Stepwise mutation of a nanobody against a YfcL family protein

The target is a YfcL family protein from Pistricoccus aurantiacus: MSHPQRCEPIIRHVKISFQDTGDHDTMTDPLADRAAAIHEALRHMENHADEDQLFALGYLIPQVPLVMEMAEYEPENVEPEDFDALFAEWLEGTFAEDAMSPQDRGQILMLWLEACQLADAA
The starting binder is a nanobody: QVQLVESGGGLVQPGGSLRLSCAASGSRFGRLAMGWYRQAPGKQRELVAHIIIGSYTNYADSVKGRFTISRDNAKNTVYLQMNSLKPEDTAVYYCNELLVGSGTGEPIKEPPGDSWGQGTQVTVSS

Predicted complex (target, then binder):
Amino acid sequence: MSHPQRCEPIIRHVKISFQDTGDHDTMTDPLADRAAAIHEALRHMENHADEDQLFALGYLIPQVPLVMEMAEYEPENVEPEDFDALFAEWLEGTFAEDAMSPQDRGQILMLWLEACQLADAA
Amino acid sequence: QVQLVESGGGLVQPGGSLRLSCAASGSRFGRLAMGWYRQAPGKQRELVAHIIIGSYTNYADSVKGRFTISRDNAKNTVYLQMNSLKPEDTAVYYCNELLVGSGTGEPIKEPPGDSWGQGTQVTVSS
Repeated sequence: MSHPQRCEPIIRHVKISFQDTGDHDTMTDPLADRAAAIHEALRHMENHADEDQLFALGYLIPQVPLVMEMAEYEPENVEPEDFDALFAEWLEGTFAEDAMSPQDRGQILMLWLEACQLADAA
Repeated sequence: QVQLVESGGGLVQPGGSLRLSCAASGSRFGRLAMGWYRQAPGKQRELVAHIIIGSYTNYADSVKGRFTISRDNAKNTVYLQMNSLKPEDTAVYYCNELLVGSGTGEPIKEPPGDSWGQGTQVTVSS
């Protein structure tokens, strides 16, 4: 079975800074919109968090804009849910790089899932 | 509208094995997290296994070591390999997206009622 002809976003190891300011006439960016919604959800959760959740949220929140800065994609070729997959790939790599414990990985992933569900409702 | 279709159930003897499949159409396939649930007659539906992303798995104590959840994103399919089956594993098995309770960081036991497929019956009987 052939895969769809959709261009999925990818993470680059080298950030390309070129045309980030002059293109304000773009009507939609589904990936950026999804990232912003998740970022807002995470910040909302942080404002209401128990003390034991603050590490996991502090781990997650700054990575949302970082992933968006590093992402390479064409806005017309992506869906909002592609951000979720891109961020998941990023998290797997970051967990390994940080030698994250299974307990911390589990907590982080559950809070991220909650943020995604809150963003779905928005 | 997304639909979830469970399959692979059947009648097996104690100690037997079955492999369940959960196919999702459209965007319903949880890119992040999916779970297998089961409901025996007269009981509440319970989460028996879940998988987050591609490889972060967790299991109910009653099935740990006997059941294995996995997923194939290219086929939009989640699997439950069930080994060493016991009569108490008899139930209708369902897949669904894993939902997390608000403010808890814990999976909820039962996603909303309108999200479920028909399930697949597993009967373990001598």
Every structure and every verdict on binding below was computed, not measured: the labels rest on interface scores taken from predicted structures.

The first step made the mutation G103S in CDR3 of the starting design, which served as the first reference, the name used here for the best design so far. The two were predicted to bind about equally well, so the reference stayed as it was. G103 made a backbone H-bond to the target's E114, and S103 made the same one. The binder's E97 no longer sat near the target's D120, a pairing of like charges, but this brought no visible gain. A small side chain added to a contact made by the backbone probably changed little.

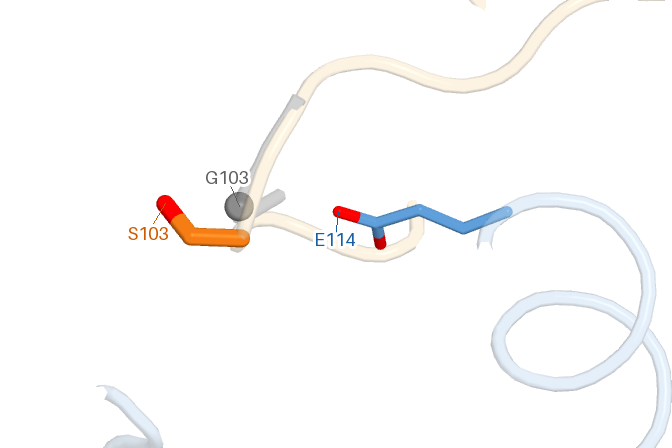
G103S, with the old side chain in gray, the new one in orange and the target's E114 in blue. In every panel, a dashed line is a polar contact in that particular model; a bond that most other predictions lack is treated as absent in the text.

The second step combined Y56F in CDR2 with T104L in CDR3. The double mutant was expected to be a much weaker binder than the reference, and neither mutation was kept. Y56 had rested against the target's L109, while T104 had only grazed the target's Q53 and E114. After the change, the model could not place either new side chain reliably against the target. Y56F removes just a hydroxyl and T104L swaps a small polar group for a greasy one, so a loss of polar character may have hurt, but the step cannot say at which position.

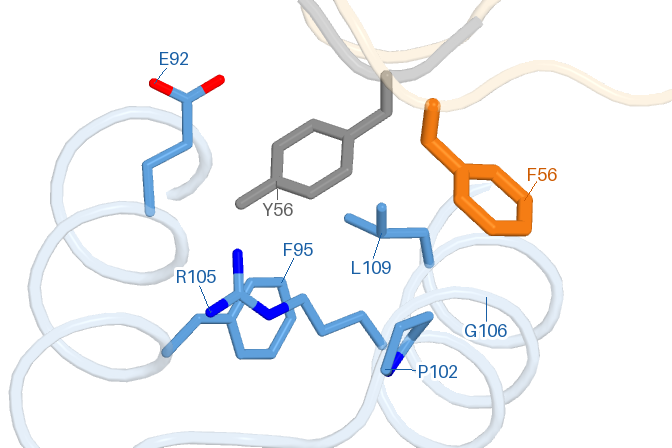
Y56F, with the target's E92, F95, P102, R105, G106 and L109.

Next came L98V and G103W, both in CDR3. The pair underperformed the reference in silico, and the reference did not change. W103 kept the backbone H-bond to the target's E114 and added broad contact with the target's H44, M45, H48, E114 and L118. V98 gained a backbone H-bond to the target's Q117, and R31 of the binder formed a salt bridge with the target's D84. Against that, L32 let go of D84 and I52 let go of the target's L113. One possible reading is that the bulky W103 gained its contacts at the expense of others, though L98V may have contributed too.

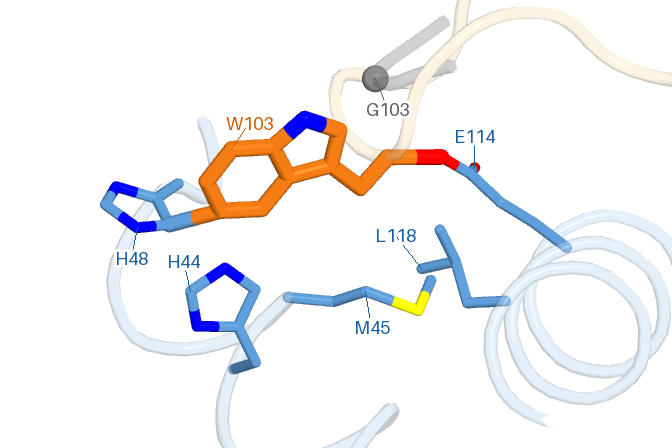
G103W, with the target's H44, M45, H48, E114 and L118.

The fourth step changed two neighbors in CDR2, I52V and I53K. It was predicted to bind less well than the reference, so both isoleucines stayed. I52 had sat against the target's L109, M110 and L113, and V52 kept only a light touch on M110. I53 had covered the target's A88, E92 and L109, and K53 held on to A88 alone. New backbone H-bonds from L98 to the target's Q117, and from S102 and G105 to the target's E114, did not make up the difference. A shorter side chain and a charged one probably suit this largely greasy patch less well than two isoleucines, but the step does not separate their effects.

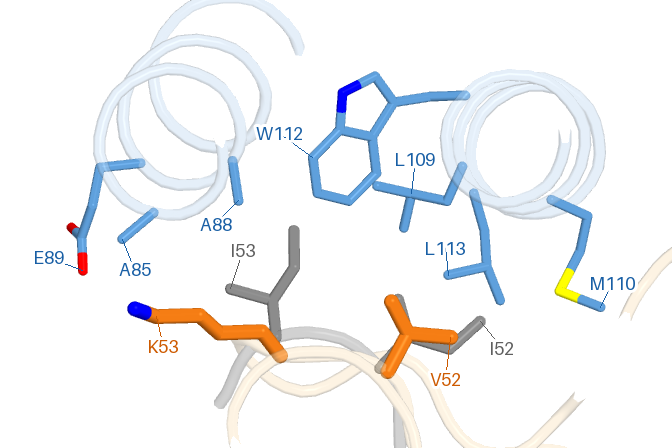
I53K and I52V, with the target's A85, A88, E89, L109, M110, W112 and L113.

The next mutation was G54Q, also in CDR2 and made alone. It outperformed the reference in silico and became the new reference, so Q54 was present in every later step. G54 had done little more than brush the target's E92, whereas Q54 made a backbone H-bond to it. Its neighbor S55 now bonded to E92 as well, through both its backbone and its side chain, and T104 gained a backbone H-bond to the target's Q53. The likely benefit is that the acidic E92, poorly served before, now had several polar partners.

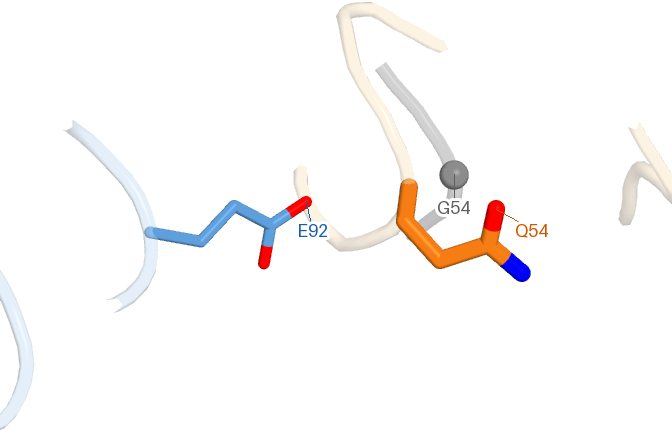
G54Q, with the target's E92.

The sixth step joined I53V in CDR2 to G101Y in CDR3. The result was expected to be a much weaker binder than the reference, and neither mutation was carried forward. I53 had reached the target's A88, E92 and L109, but V53 met only A88. Y101, despite its size, touched the target's E114 as lightly as G101 had. Both of S55's H-bonds to E92 also disappeared. The shorter valine may simply cover too little of the target, although the effect of G101Y was not tested separately.

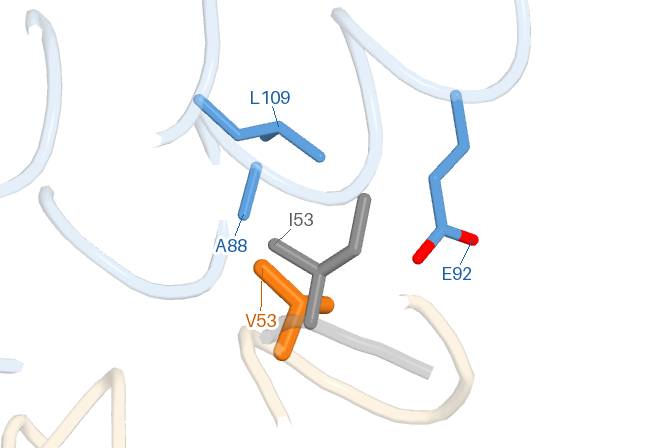
I53V, with the target's A88, E92 and L109.

V100R, a single mutation in CDR3, followed. It underperformed the reference by a wide margin in silico, and V100 remained. V100 had lain against the target's M110, L113 and E114 and made a backbone H-bond to the target's Q117. R100 kept the H-bond and its contacts with M110 and L113, but lost E114, while T104 lost its backbone H-bond to Q53. The likeliest problem is a charged side chain set against the greasy M110 and L113, although the modest change in contacts hardly accounts for so large a drop.

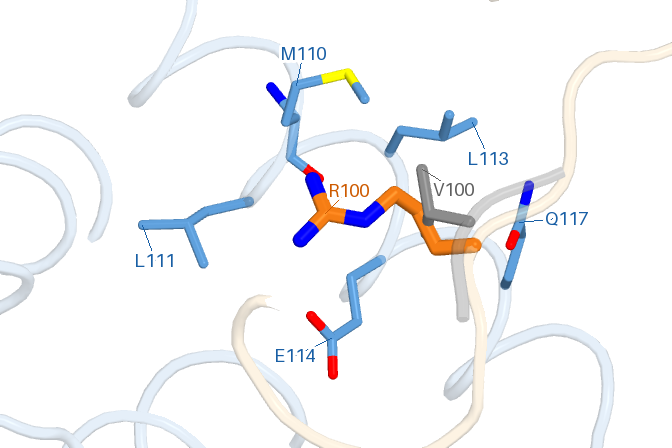
V100R, with the target's M110, L111, L113, E114 and Q117.

The eighth step paired A33Y in CDR1 with G103S in CDR3. It was predicted to bind far less well than the reference, and both positions kept their original residues. Y33 still sat against the target's L113, as A33 had, but S103 lost the backbone H-bond to E114. Y56 gained contact with the target's F95 and an H-bond to the target's R105, while giving up the target's G106. G103S alone had been nearly neutral, though in the design without Q54, so suspicion leans toward A33Y: a large tyrosine may be hard to fit where a small alanine sat.

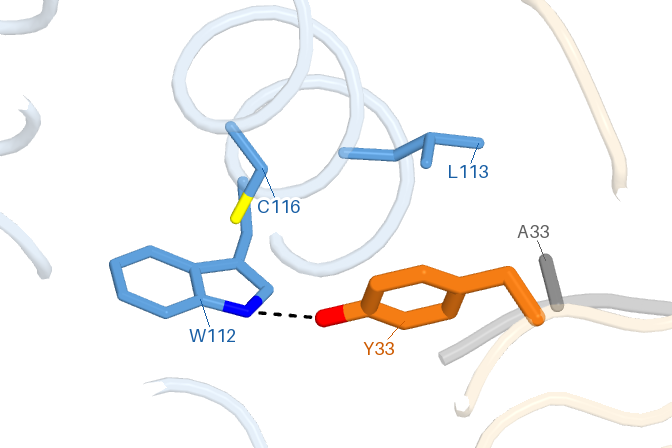
A33Y, with the target's W112, L113 and C116.

Then I53G was tried by itself in CDR2. It was expected to be a much weaker binder than the reference, and I53 stayed. The contacts of I53 with A88 and L109 vanished, leaving G53 with a faint touch on E92, and S55 lost its backbone H-bond to E92. With no other mutation present, the drop can be assigned to this position. Glycine has no side chain with which to cover the greasy part of the target.

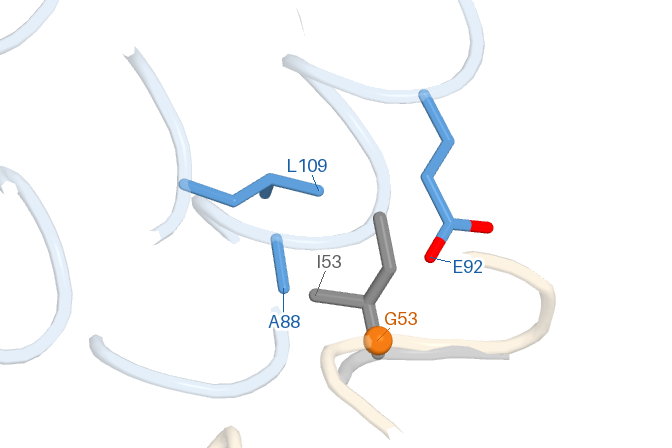
I53G, with the target's A88, E92 and L109.

The tenth step brought together R31T in CDR1 and V100P in CDR3. The double mutant outperformed the reference in silico, and both mutations were carried into the new reference alongside G54Q. R31 had formed a salt bridge with the target's D82, and T31 had no lasting contact with the target at all. P100 kept the contacts with L113 and E114 and added Q117, but gave up M110 and the backbone H-bond to Q117. Elsewhere, I53 reached the target's W112 and P107 reached M110, while T104 lost its H-bond to Q53. An uncharged, fairly greasy residue at 100 seems to suit L113, but the two mutations were never separated, so neither can claim the gain.

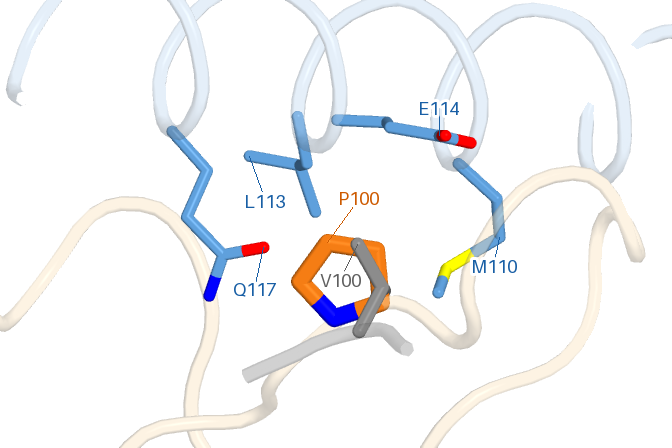
V100P, with the target's M110, L113, E114 and Q117.

G103Y, in CDR3, was tested next. It underperformed the reference in silico and was dropped. In this reference, G103 made backbone H-bonds to both Q53 and E114. Y103 kept the one to Q53 and lost the one to E114, while its ring lay against the target's M45, H48, A49 and E114. The whole binder shifted in the model, and contact with M110 passed from P107 to I108. As a large side chain in place of none, Y103 may have forced that shift, and its added contacts did not repay it.

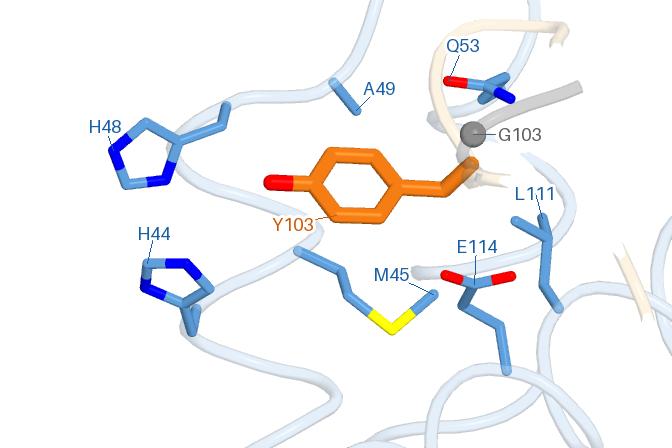
G103Y, with the target's H44, M45, H48, A49, Q53, L111 and E114.

I53G was then repeated, this time in the design carrying Q54, T31 and P100. Once more it was predicted to bind far less well than the reference, and I53 was retained. Here I53 had even more to lose, since it touched A88, E92, F95, L109 and W112 of the target. G53 could not be placed with any confidence. The same mutation thus failed in two backgrounds, which fits a need for a sizeable greasy side chain at this position.

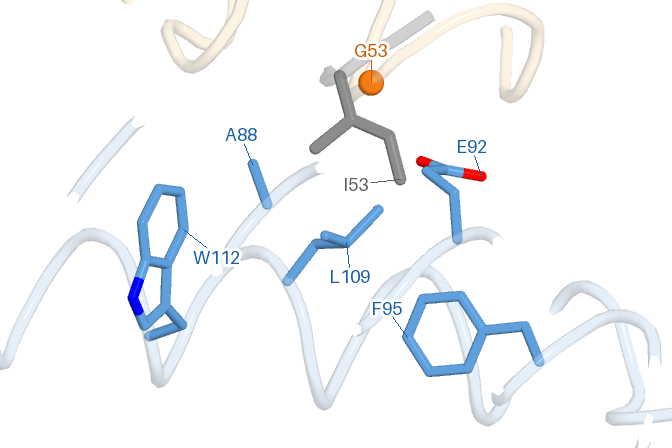
I53G in the later reference, with the target's A88, E92, F95, L109 and W112.

The thirteenth step was Y56T in CDR2, alone. It was expected to be a much weaker binder than the reference, so Y56 stayed. Y56 had rested against the target's R105, G106 and L109, and T56 held only L109. I52 also lost L113, I53 lost F95, and S55 lost its side-chain H-bond to E92. Threonine keeps a hydroxyl but has no aromatic ring, so the hydroxyl alone does not appear to be enough here.

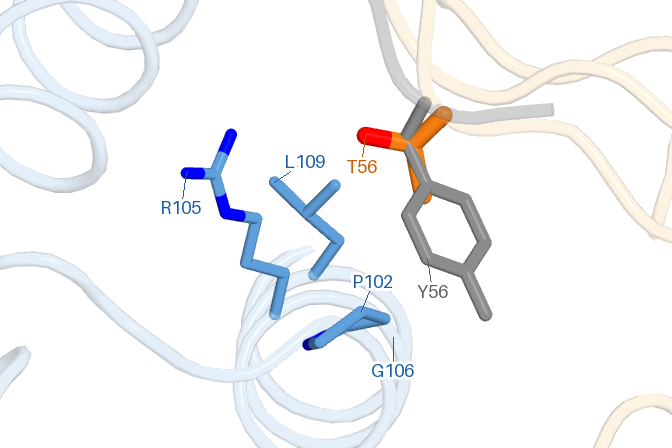
Y56T, with the target's P102, R105, G106 and L109.

F29N, in CDR1, came after that. It fell far short of the reference in silico, and F29 was kept. F29 had only grazed the target's C116 and D120, and N29 only grazed the target's E81, so direct contacts at this position do not explain the result. Other changes were larger: S55 lost both H-bonds to E92 and I53 lost F95, although Y56 picked up E92 and F95. Replacing a greasy aromatic residue with a polar one may have disturbed the binder itself, but the contacts cannot show this.

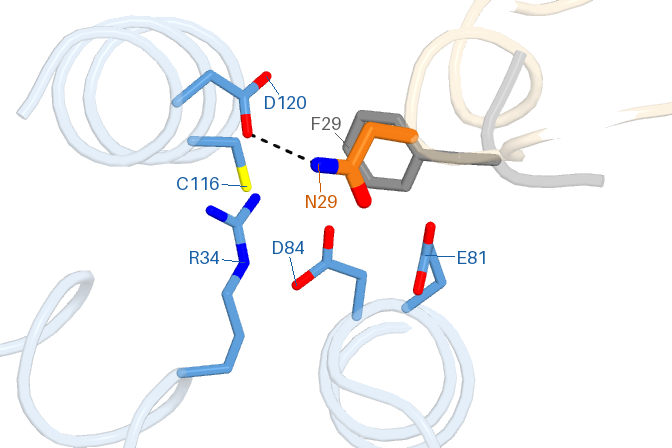
F29N, with the target's R34, E81, D84, C116 and D120.

The last step combined L32I in CDR1 with P100R in CDR3. The pair was predicted to bind much less well than the reference, and neither mutation was kept. L32 had sat against the target's D84 and W112, while I32 found no lasting contact. R100 formed a salt bridge with E114 and a side-chain H-bond to the backbone of M110, but lost L113 and Q117. I53 also let go of W112, and G103 lost its H-bond to Q53. The new salt bridge evidently did not offset the rest, and the step leaves open how much each mutation cost.

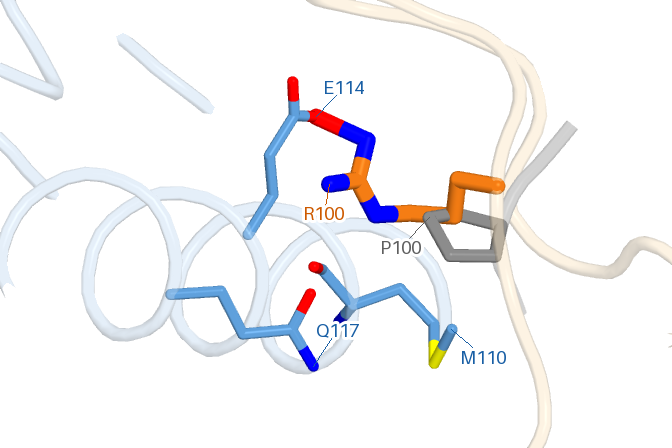
P100R, with the old binder laid onto the new pose and the target's M110, E114 and Q117.

The best design overall was therefore the starting nanobody with G54Q, R31T and V100P, and it is expected to be a far stronger binder than the start.
The final design: QVQLVESGGGLVQPGGSLRLSCAASGSRFGTLAMGWYRQAPGKQRELVAHIIIQSYTNYADSVKGRFTISRDNAKNTVYLQMNSLKPEDTAVYYCNELLPGSGTGEPIKEPPGDSWGQGTQVTVSS

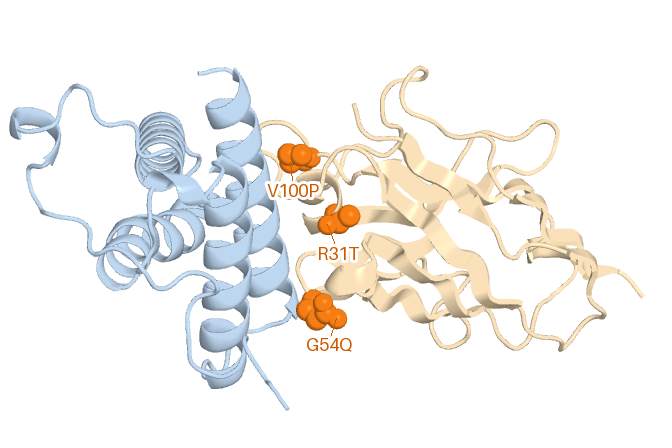
The whole final complex, with the target in pale blue, the binder in pale orange and the side chains that differ from the start as orange spheres.

Taken together, the predictions favor a binder that covers a greasy helical surface on the target, built around L109, M110, W112 and L113, and also satisfies the polar and acidic residues at its edges.

CDR2 carries much of this. Position 53 calls for a large greasy side chain: glycine failed alone twice, and valine and lysine failed in combinations. I52 covers the same surface and is best left alone, though it was never tested by itself. Position 56 favors tyrosine. Threonine alone was much worse, and phenylalanine also did badly, but alongside T104L. Beside them, Q54 and S55 give E92 its H-bonds, and G54Q is the one gain that a single mutation earned.

In CDR3, position 100 favors an uncharged, fairly greasy residue. Arginine did badly there alone and again with L32I, even when it reached E114. Proline looks good, but its gain came together with R31T, which at least suggests that the salt bridge from R31 to D82 was not essential. Position 103 is best kept small, since its value lies in backbone H-bonds to E114 and Q53. Serine was tolerated once, whereas tyrosine did worse alone and tryptophan did worse alongside L98V.

In CDR1, the small A33 and the greasy L32 and F29 are the safer choices, although only F29 was tested on its own. The main things to avoid are charge or lost bulk against the greasy surface, and large side chains where a small residue lets the backbone reach the target. New contacts are not proof of progress either: several mutations gained them and were still predicted to bind less well.